A nanobody against a prophage protein

The starting design is a nanobody of 119 residues that lies against a mostly helical patch of its target, a prophage protein or possibly one domain of it.

Target: MGLDIYIETQPKNDLNNEASRKRVAYFRKFNALVGWMERNVGEVENCELLELTMNDICFLKAHLMHINESNCEEYLPTREGFFFGSQEYDEGYWHDVGELKELVEDLIKNHDFHNNRLTFCAWW

Starting nanobody: QVQLVESGGGLVQAGGSLRLSCAASGSSLSGYFSGWYRQAPGKQRELVAAILSSGIPAYADSVKGRFTISRDNAKNTVYLQMNSLKPGDTAVYYCNLADLDLDTGEEYWGQGTQVTVSS

Backbone model:
């Protein structure tokens, strides 16, 4: 029970083919990411896809590039919700931030935003 | 010893334009992350535009299509061109730089410049 987050890609010319969908990231109870998506991308609804553009990923990187314990509440605050996990900026939070940093770097370098749809989806 | 000085703020009518400048001294802008933030009274400071180390710009949805961030390395200056201004853009605007060299690992802020958009 609780918040699961999936980041997935799919060729834009093959969106009706389930076999072409690929997971590029998964997070468990990374509630701060839900909050970020709500503020900067769009409404986050349970089990619904939210498309991410190149601008969204670059803007997310801009929030992450020098995040630390003294500024994290400004750049990537936790988001309250039942079953969404801890509201503390603890070891789990910083692990997820590290994973997110690696993801955004990889996407900016390697993802073809022109031909592939990138989506965020949260389940809770 | 890095210092940032913002300029170009002021009072402007809705629909008007302003160009903010952020002159850096004490270090080269080349290769830095650069950002413009704004803070309205009673609100949290928010990022509105950034230039990544690669030179790629990124924008908040609320300003996309209206604001353009740019950098002139020869003048060591970051700009924010603000077009089609709305009363909701009223805020103090702050320039921010972040050092790409993680060993020195610091961010720098200007003192801010007021932008006021009247209806």
């Amino acid at each position: 029970m609780g918040l699961d987050i999936y980041i997935e890609t799919q060729p834009k010319n093959d969106l009706n083919n389930e076999a072409s969908r690929k997971r590029v990231a998964y997070f468990r109870k990374f509630n701060a990411l839900v909050g970020w998506m709500e503020r900067n991308v769009g409404e986050v609804e349970n089990c619904e896809l939210l498309e991410l553009t190149m601008n969204d990923i670059c803007f997310l990187k801009a929030h992450l590039m020098h995040i630390n314990e003294s500024n994290c509440e400004e750049y990537l605050p936790t988001r309250e919700g039942f079953f969404f996990g801890s509201q503390e900026y603890d070891e789990g939070y910083w692990h997820d931030v590290g994973e997110l940093k690696e993801l955004v770097e990889d996407l900016i370098k390697n993802h073809d935003f022109h031909n592939n749809r990138l989506t965020f989806c949260a389940w809770w | 010893q890095v210092q940032l000085v913002e300029s170009g703020g002021g009072l402007v009518q809705a629909g008007g334009s302003l160009r903010l400048s952020c002159a850096a001294s004490g270090s080269s802008l080349s290769g830095y992350f650069s950002g413009w933030y704004r803070q309205a009274p009673g609100k949290q400071r928010e990022l509105v535009a950034a230039i990544l180390s690669s030179g790629i710009p990124a924008y908040a949805d609320s300003v996309k299509g209206r604001f353009t961030i740019s950098r002139d390395n020869a003048k060591n200056t970051v700009y924010l061109q603000m077009n089609s201004l709305k009363p909701g853009d009223t805020a103090v605007y702050y320039c921010n730089l972040a050092d790409l060299d993680l060993d020195t690992g610091e961010e720098y802020w200007g003192q801010g410049t007021q932008v006021t958009v009247s209806s």

Residues are numbered sequentially along each chain, without an antibody scheme. The nanobody's L47, L52, A58 and A60 cover the target stretch from C58 to H63, while its F33 and A98 rest on target M65 and H66. Its Y59 and K64 meet target N55, and its Y37, R45 and E107 engage target E74 and Y75. All structures and outcomes described here are computed predictions, not measurements.

The first round makes S34->M in CDR1, where the serine has no steady contact with the target. Given this mutation, the variant is expected to fall short of the starting design, which remains the current lead. Methionine finds no partner either, so the contacts do not explain the loss.

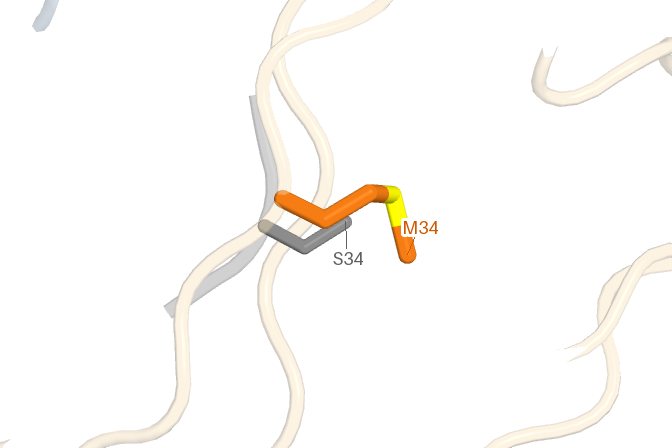
S34->M, with no target residue near enough to draw; in the close-ups the old side chain is gray, the new one orange and target residues blue. In every panel, a dashed line is a polar contact in that particular model; a bond that most other predictions lack is treated as absent in the text.

The second round combines L52->F in CDR2 with L100->T in CDR3. L52 lies against target C58, K61 and A62, while L100 has no lasting contact. Predicted binding rises, and the variant becomes the current lead. F52 keeps the leucine's partners and reaches target M65, which T100 now touches too. Better cover of this nonpolar methionine is a plausible cause, though this round cannot divide the credit.

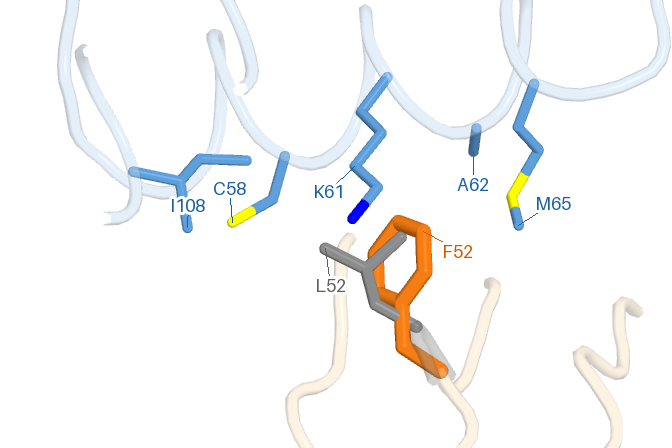
L52->F beside target C58, K61, A62 and M65.

Next come Y59->P in CDR2 and E107->D in CDR3. The Y59 backbone hydrogen-bonds to target N55, and E107 hydrogen-bonds to target Y75. The prediction is a much worse binder. P59 keeps the backbone bond and the nanobody's L47 gains contact with target A62, but the shorter D107 trades Y75 for a hydrogen bond and packing with target H66. Lost reach, proline's backbone constraint or both could be responsible.

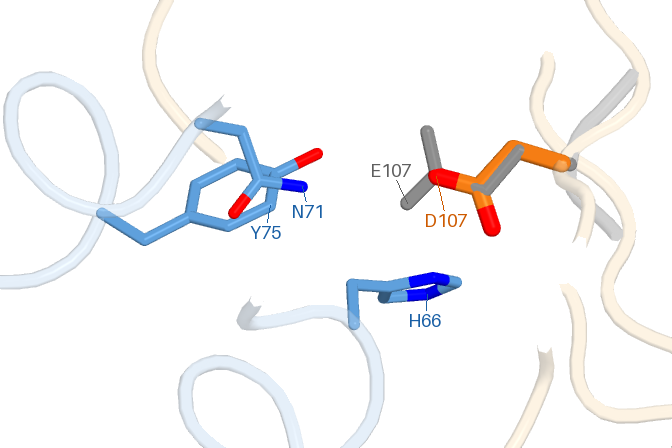
E107->D with target H66, N71 and Y75.

The mutation F52->E puts a charge in place of the ring that covers target C58, K61, A62 and M65. It leaves the nanobody a weaker binder in the model. Glutamate forms a salt bridge with K61 but gives up the other partners. An exposed ion pair probably cannot repay the loss of nonpolar packing.

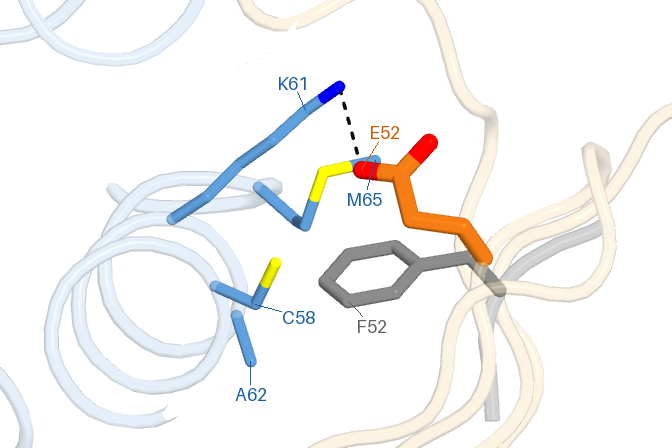
F52->E with target C58, K61, A62 and M65.

In CDR2, A50->G removes a methyl group that only grazes target A62. The variant is expected to roughly equal the current lead, and is not kept. Glycine makes no steady contact, so the methyl seems to contribute little.

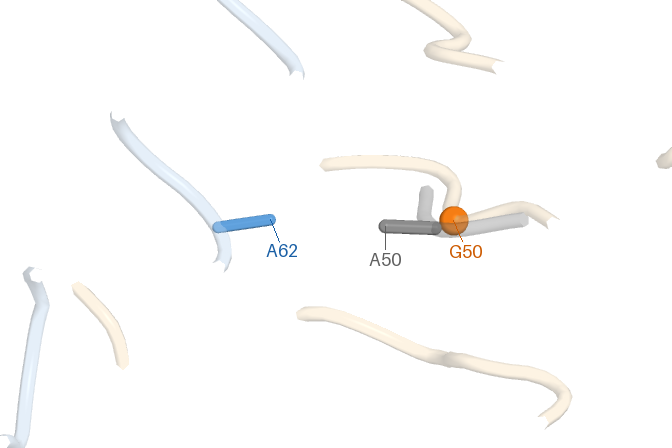
A50->G near target A62.

The following round pairs F33->P with Y59->N. In the current lead, F33 in CDR1 rests on target A62 and M65, and Y59 makes its backbone bond to target N55. Computed binding drops. P33 holds only M65, although the nanobody's L47 picks up A62. N59 preserves the backbone bond, while the nanobody's K64 leaves N55. Proline may fit the site or the loop poorly, but neither mutation is tested alone.

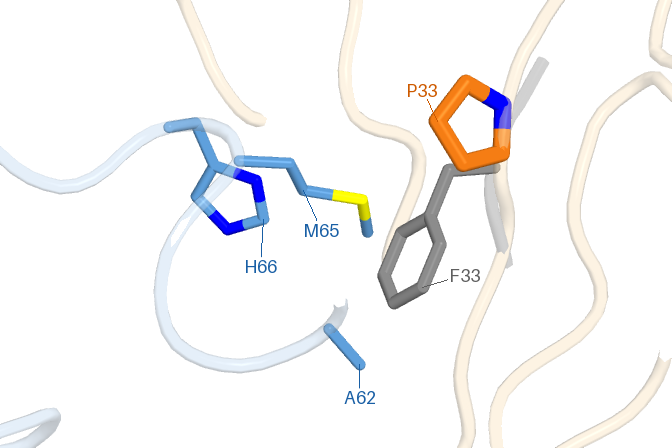
F33->P with target A62, M65 and H66.

A58->S in CDR2 then accompanies E107->D. The alanine sits against target C58 and F59, and the glutamate bonds to target Y75. The result is a worse predicted binder. S58 keeps both partners, D107 loses Y75 and only brushes target H66, and K64 comes away from target N55. A hydroxyl in a nonpolar spot and a shortened acid are both plausible costs.

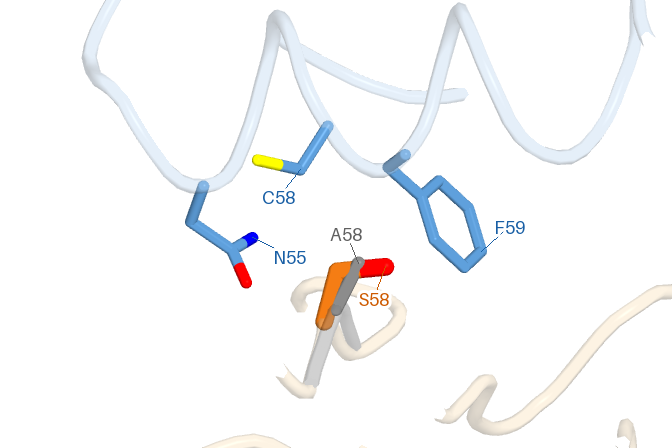
A58->S with target N55, C58 and F59.

F52->L restores the original residue in place of the ring on target C58, K61, A62 and M65. This leaves an about equally good binder by prediction, and F52 stays. Leucine retains all but M65, so a sizeable aliphatic group appears sufficient. Since this variant differs from the start only by T100, the threonine may account for much of the second round's gain.

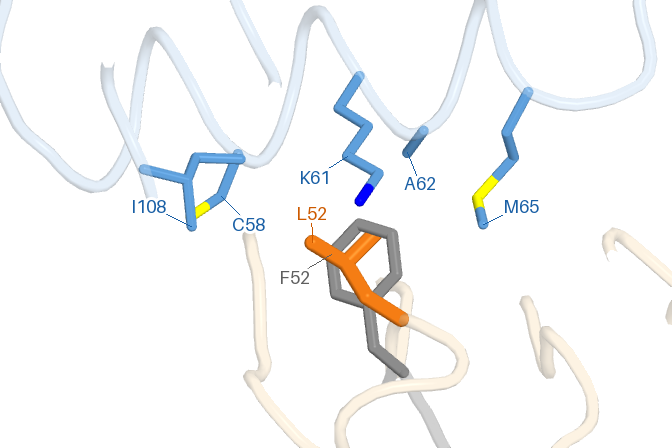
F52->L with target C58, K61, A62 and M65.

Another round joins F52->W to N96->Y. F52 spans the target patch from C58 to M65, while N96 in CDR3 has no steady partner. The variant is expected to fall far short of the current lead. W52 touches target K61, A62 and M65 but misses C58, Y96 only skims target H66 and Y75, and T100 loses target M65. Either enlarged side chain might be disturbing the fit.

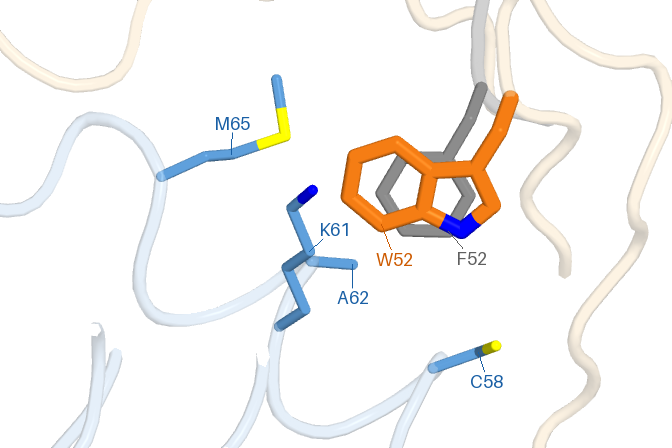
F52->W with target C58, K61, A62 and M65.

A58->L enlarges the small side chain tucked against target C58 and F59. Predicted binding drops sharply. The model cannot place this variant with confidence, so its contacts are unknown. Leucine may be too large for a spot where the chains approach closely.

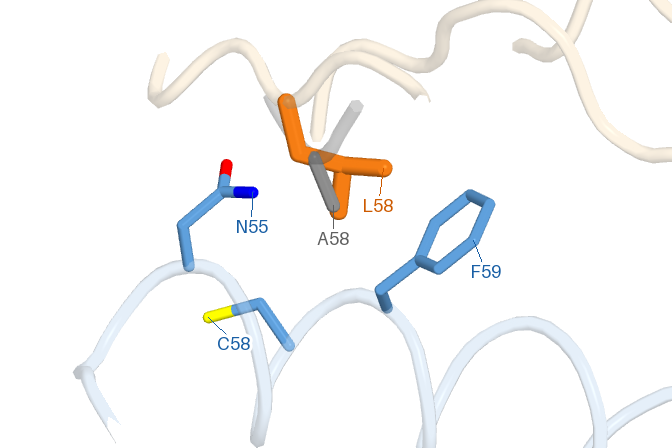
A58->L with target N55, C58 and F59.

F52->L returns alongside P57->L, also in CDR2. F52 covers its usual patch, and P57 lightly touches target N55 and C58. The model shows essentially no change in binding, and the current lead stands. L52 now lies on target K61, A62 and M65, L57 grazes C58, and the nanobody's I56 settles against C58. The loop seems able to redistribute its nonpolar contacts at little cost.

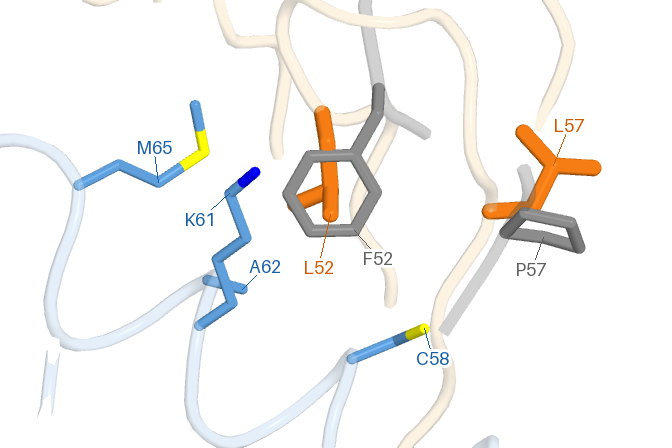
F52->L and P57->L, with target C58, K61, A62 and M65.

A58->V gives a branched side chain to the position facing target C58 and F59. It leaves the nanobody a much weaker predicted binder. Valine still touches both residues, but K64 loses target N55. As with leucine, the extra bulk probably keeps the surfaces from seating closely, even though its chemistry suits the neighbours.

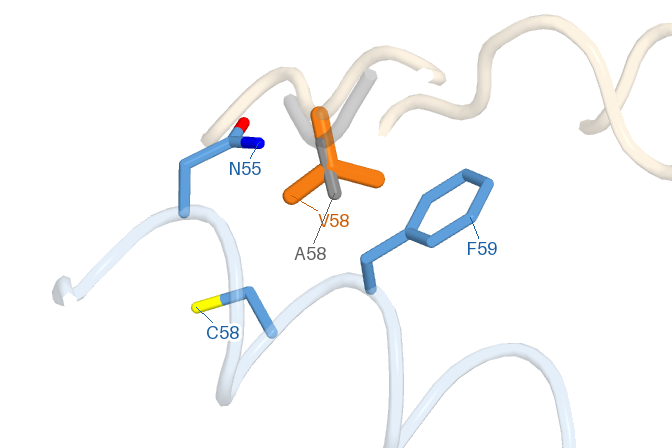
A58->V with target N55, C58 and F59.

F52->A cuts the ring on target C58, K61, A62 and M65 down to a methyl. The variant is expected to bind far less well than the current lead. Alanine holds none of these partners, and E107 loses its bond to target Y75, although the nanobody's L102 gains contact with M65. Position 52 evidently needs enough nonpolar bulk to reach the helix.

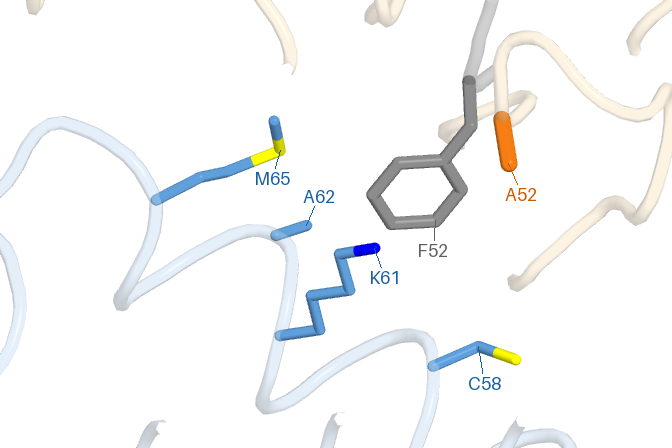
F52->A with target C58, K61, A62 and M65.

Y59->D replaces the tyrosine whose backbone bonds to target N55. Modelled binding stays about level, and the mutation is not carried forward. The bond survives, as a main-chain interaction can when its side chain changes. K64 loses N55 here too, which suggests that this contact does not by itself explain the earlier declines.

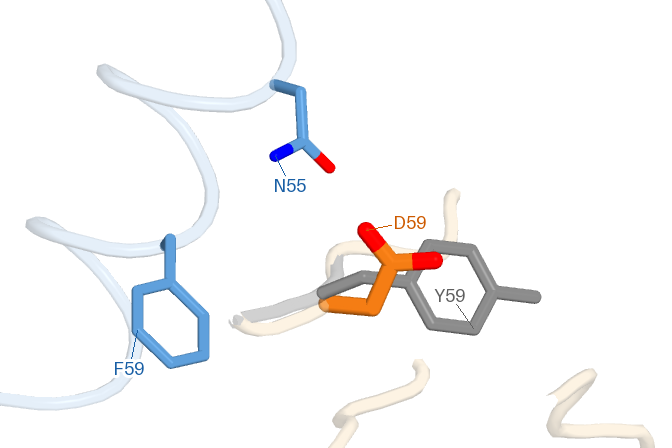
Y59->D with target N55 and F59.

F33->Y adds a hydroxyl to the ring resting on target A62 and M65. The prediction is a better binder, which becomes the current lead. Y33 keeps both contacts and extends to target H66. Tyrosine may suit this boundary between nonpolar surface and a polar histidine, although no new hydrogen bond is seen.

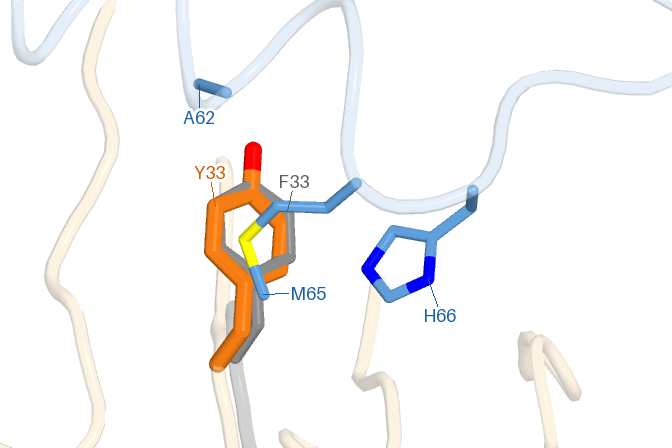
F33->Y with target A62, M65 and H66.

F52->E is now tried with Y33 in place, again removing the ring from target C58, K61, A62 and M65. It leaves a much weaker binder in the model. Glutamate once more keeps only K61, with a salt bridge. L47 gains target A62, but K64 loses target N55 and E107 loses target Y75. The repeat supports the inference that nonpolar cover matters more here than charge pairing.

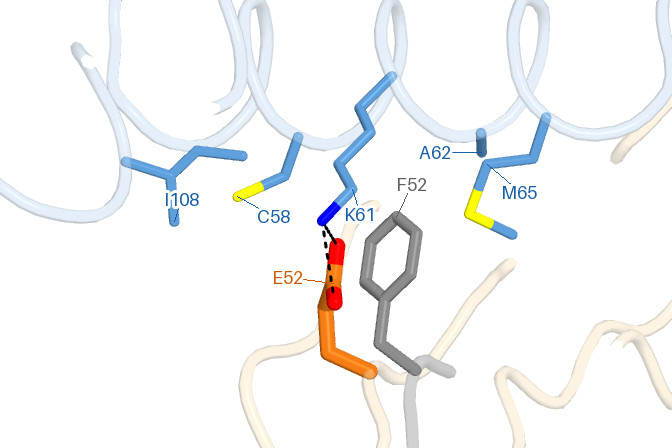
F52->E with target C58, K61, A62 and M65.

G31->I and Y33->L then alter CDR1 together. G31 has no steady contact, while Y33 lies on target A62, M65 and H66. The variant is expected to about match the current lead, which is retained. I31 finds no partner and L33 keeps only A62. The contacts do not explain the level result, which cautions against treating the H66 contact as essential.

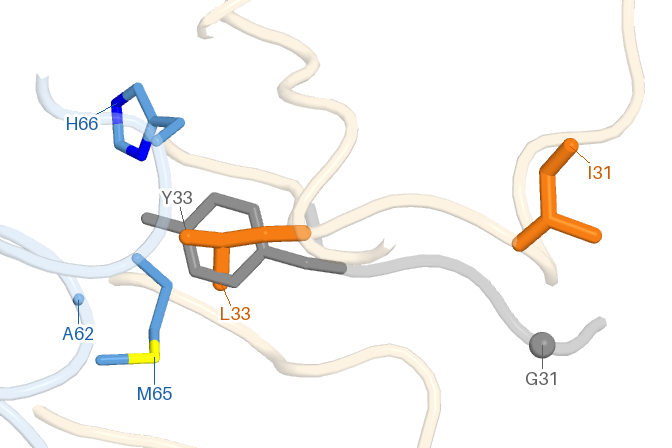
Y33->L and G31->I, with target A62, M65 and H66.

The best design overall carries F33->Y, L52->F and L100->T. It is predicted to bind far better than the start, and its interface is modelled with confidence.

Final nanobody: QVQLVESGGGLVQAGGSLRLSCAASGSSLSGYYSGWYRQAPGKQRELVAAIFSSGIPAYADSVKGRFTISRDNAKNTVYLQMNSLKPGDTAVYYCNLADTDLDTGEEYWGQGTQVTVSS

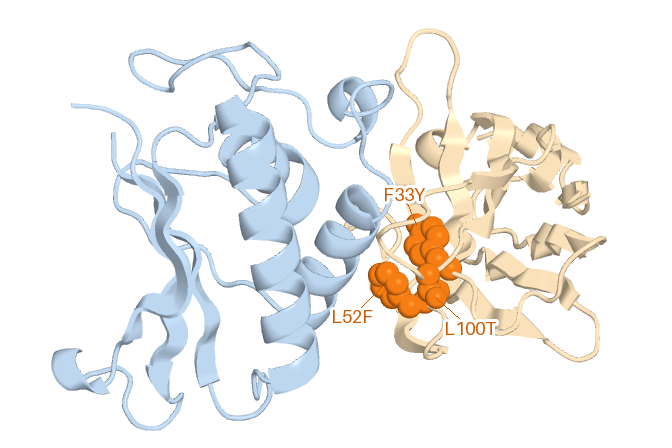
The final complex, with the target pale blue, the nanobody pale orange and side chains that differ from the start as orange spheres.

The predictions favor a binder that covers target C58, F59, K61, A62 and M65 with well-fitted nonpolar groups. At nanobody position 52 that means phenylalanine or leucine, avoiding alanine and glutamate. Position 58 does best as alanine, with valine and leucine strongly disfavored. At position 33 tyrosine improves on phenylalanine, though leucine is tolerated alongside I31. Threonine at 100 is worth keeping, and so is serine rather than methionine at 34.

At the edges, position 59 bonds to target N55 through its backbone and accepts tyrosine or aspartate. Glutamate at 107 reaches target Y75, and both variants with aspartate there fare worse. That substitution comes only in paired mutations, as do the prolines at 33 and 59, tryptophan at 52, serine at 58 and tyrosine at 96, so the case against each is less certain. The nanobody's Y37, L47, A60 and A98 and the salt bridge from its R45 to target E74 complete the interface but go untested, as does the possible repulsion between its D61 and target D56.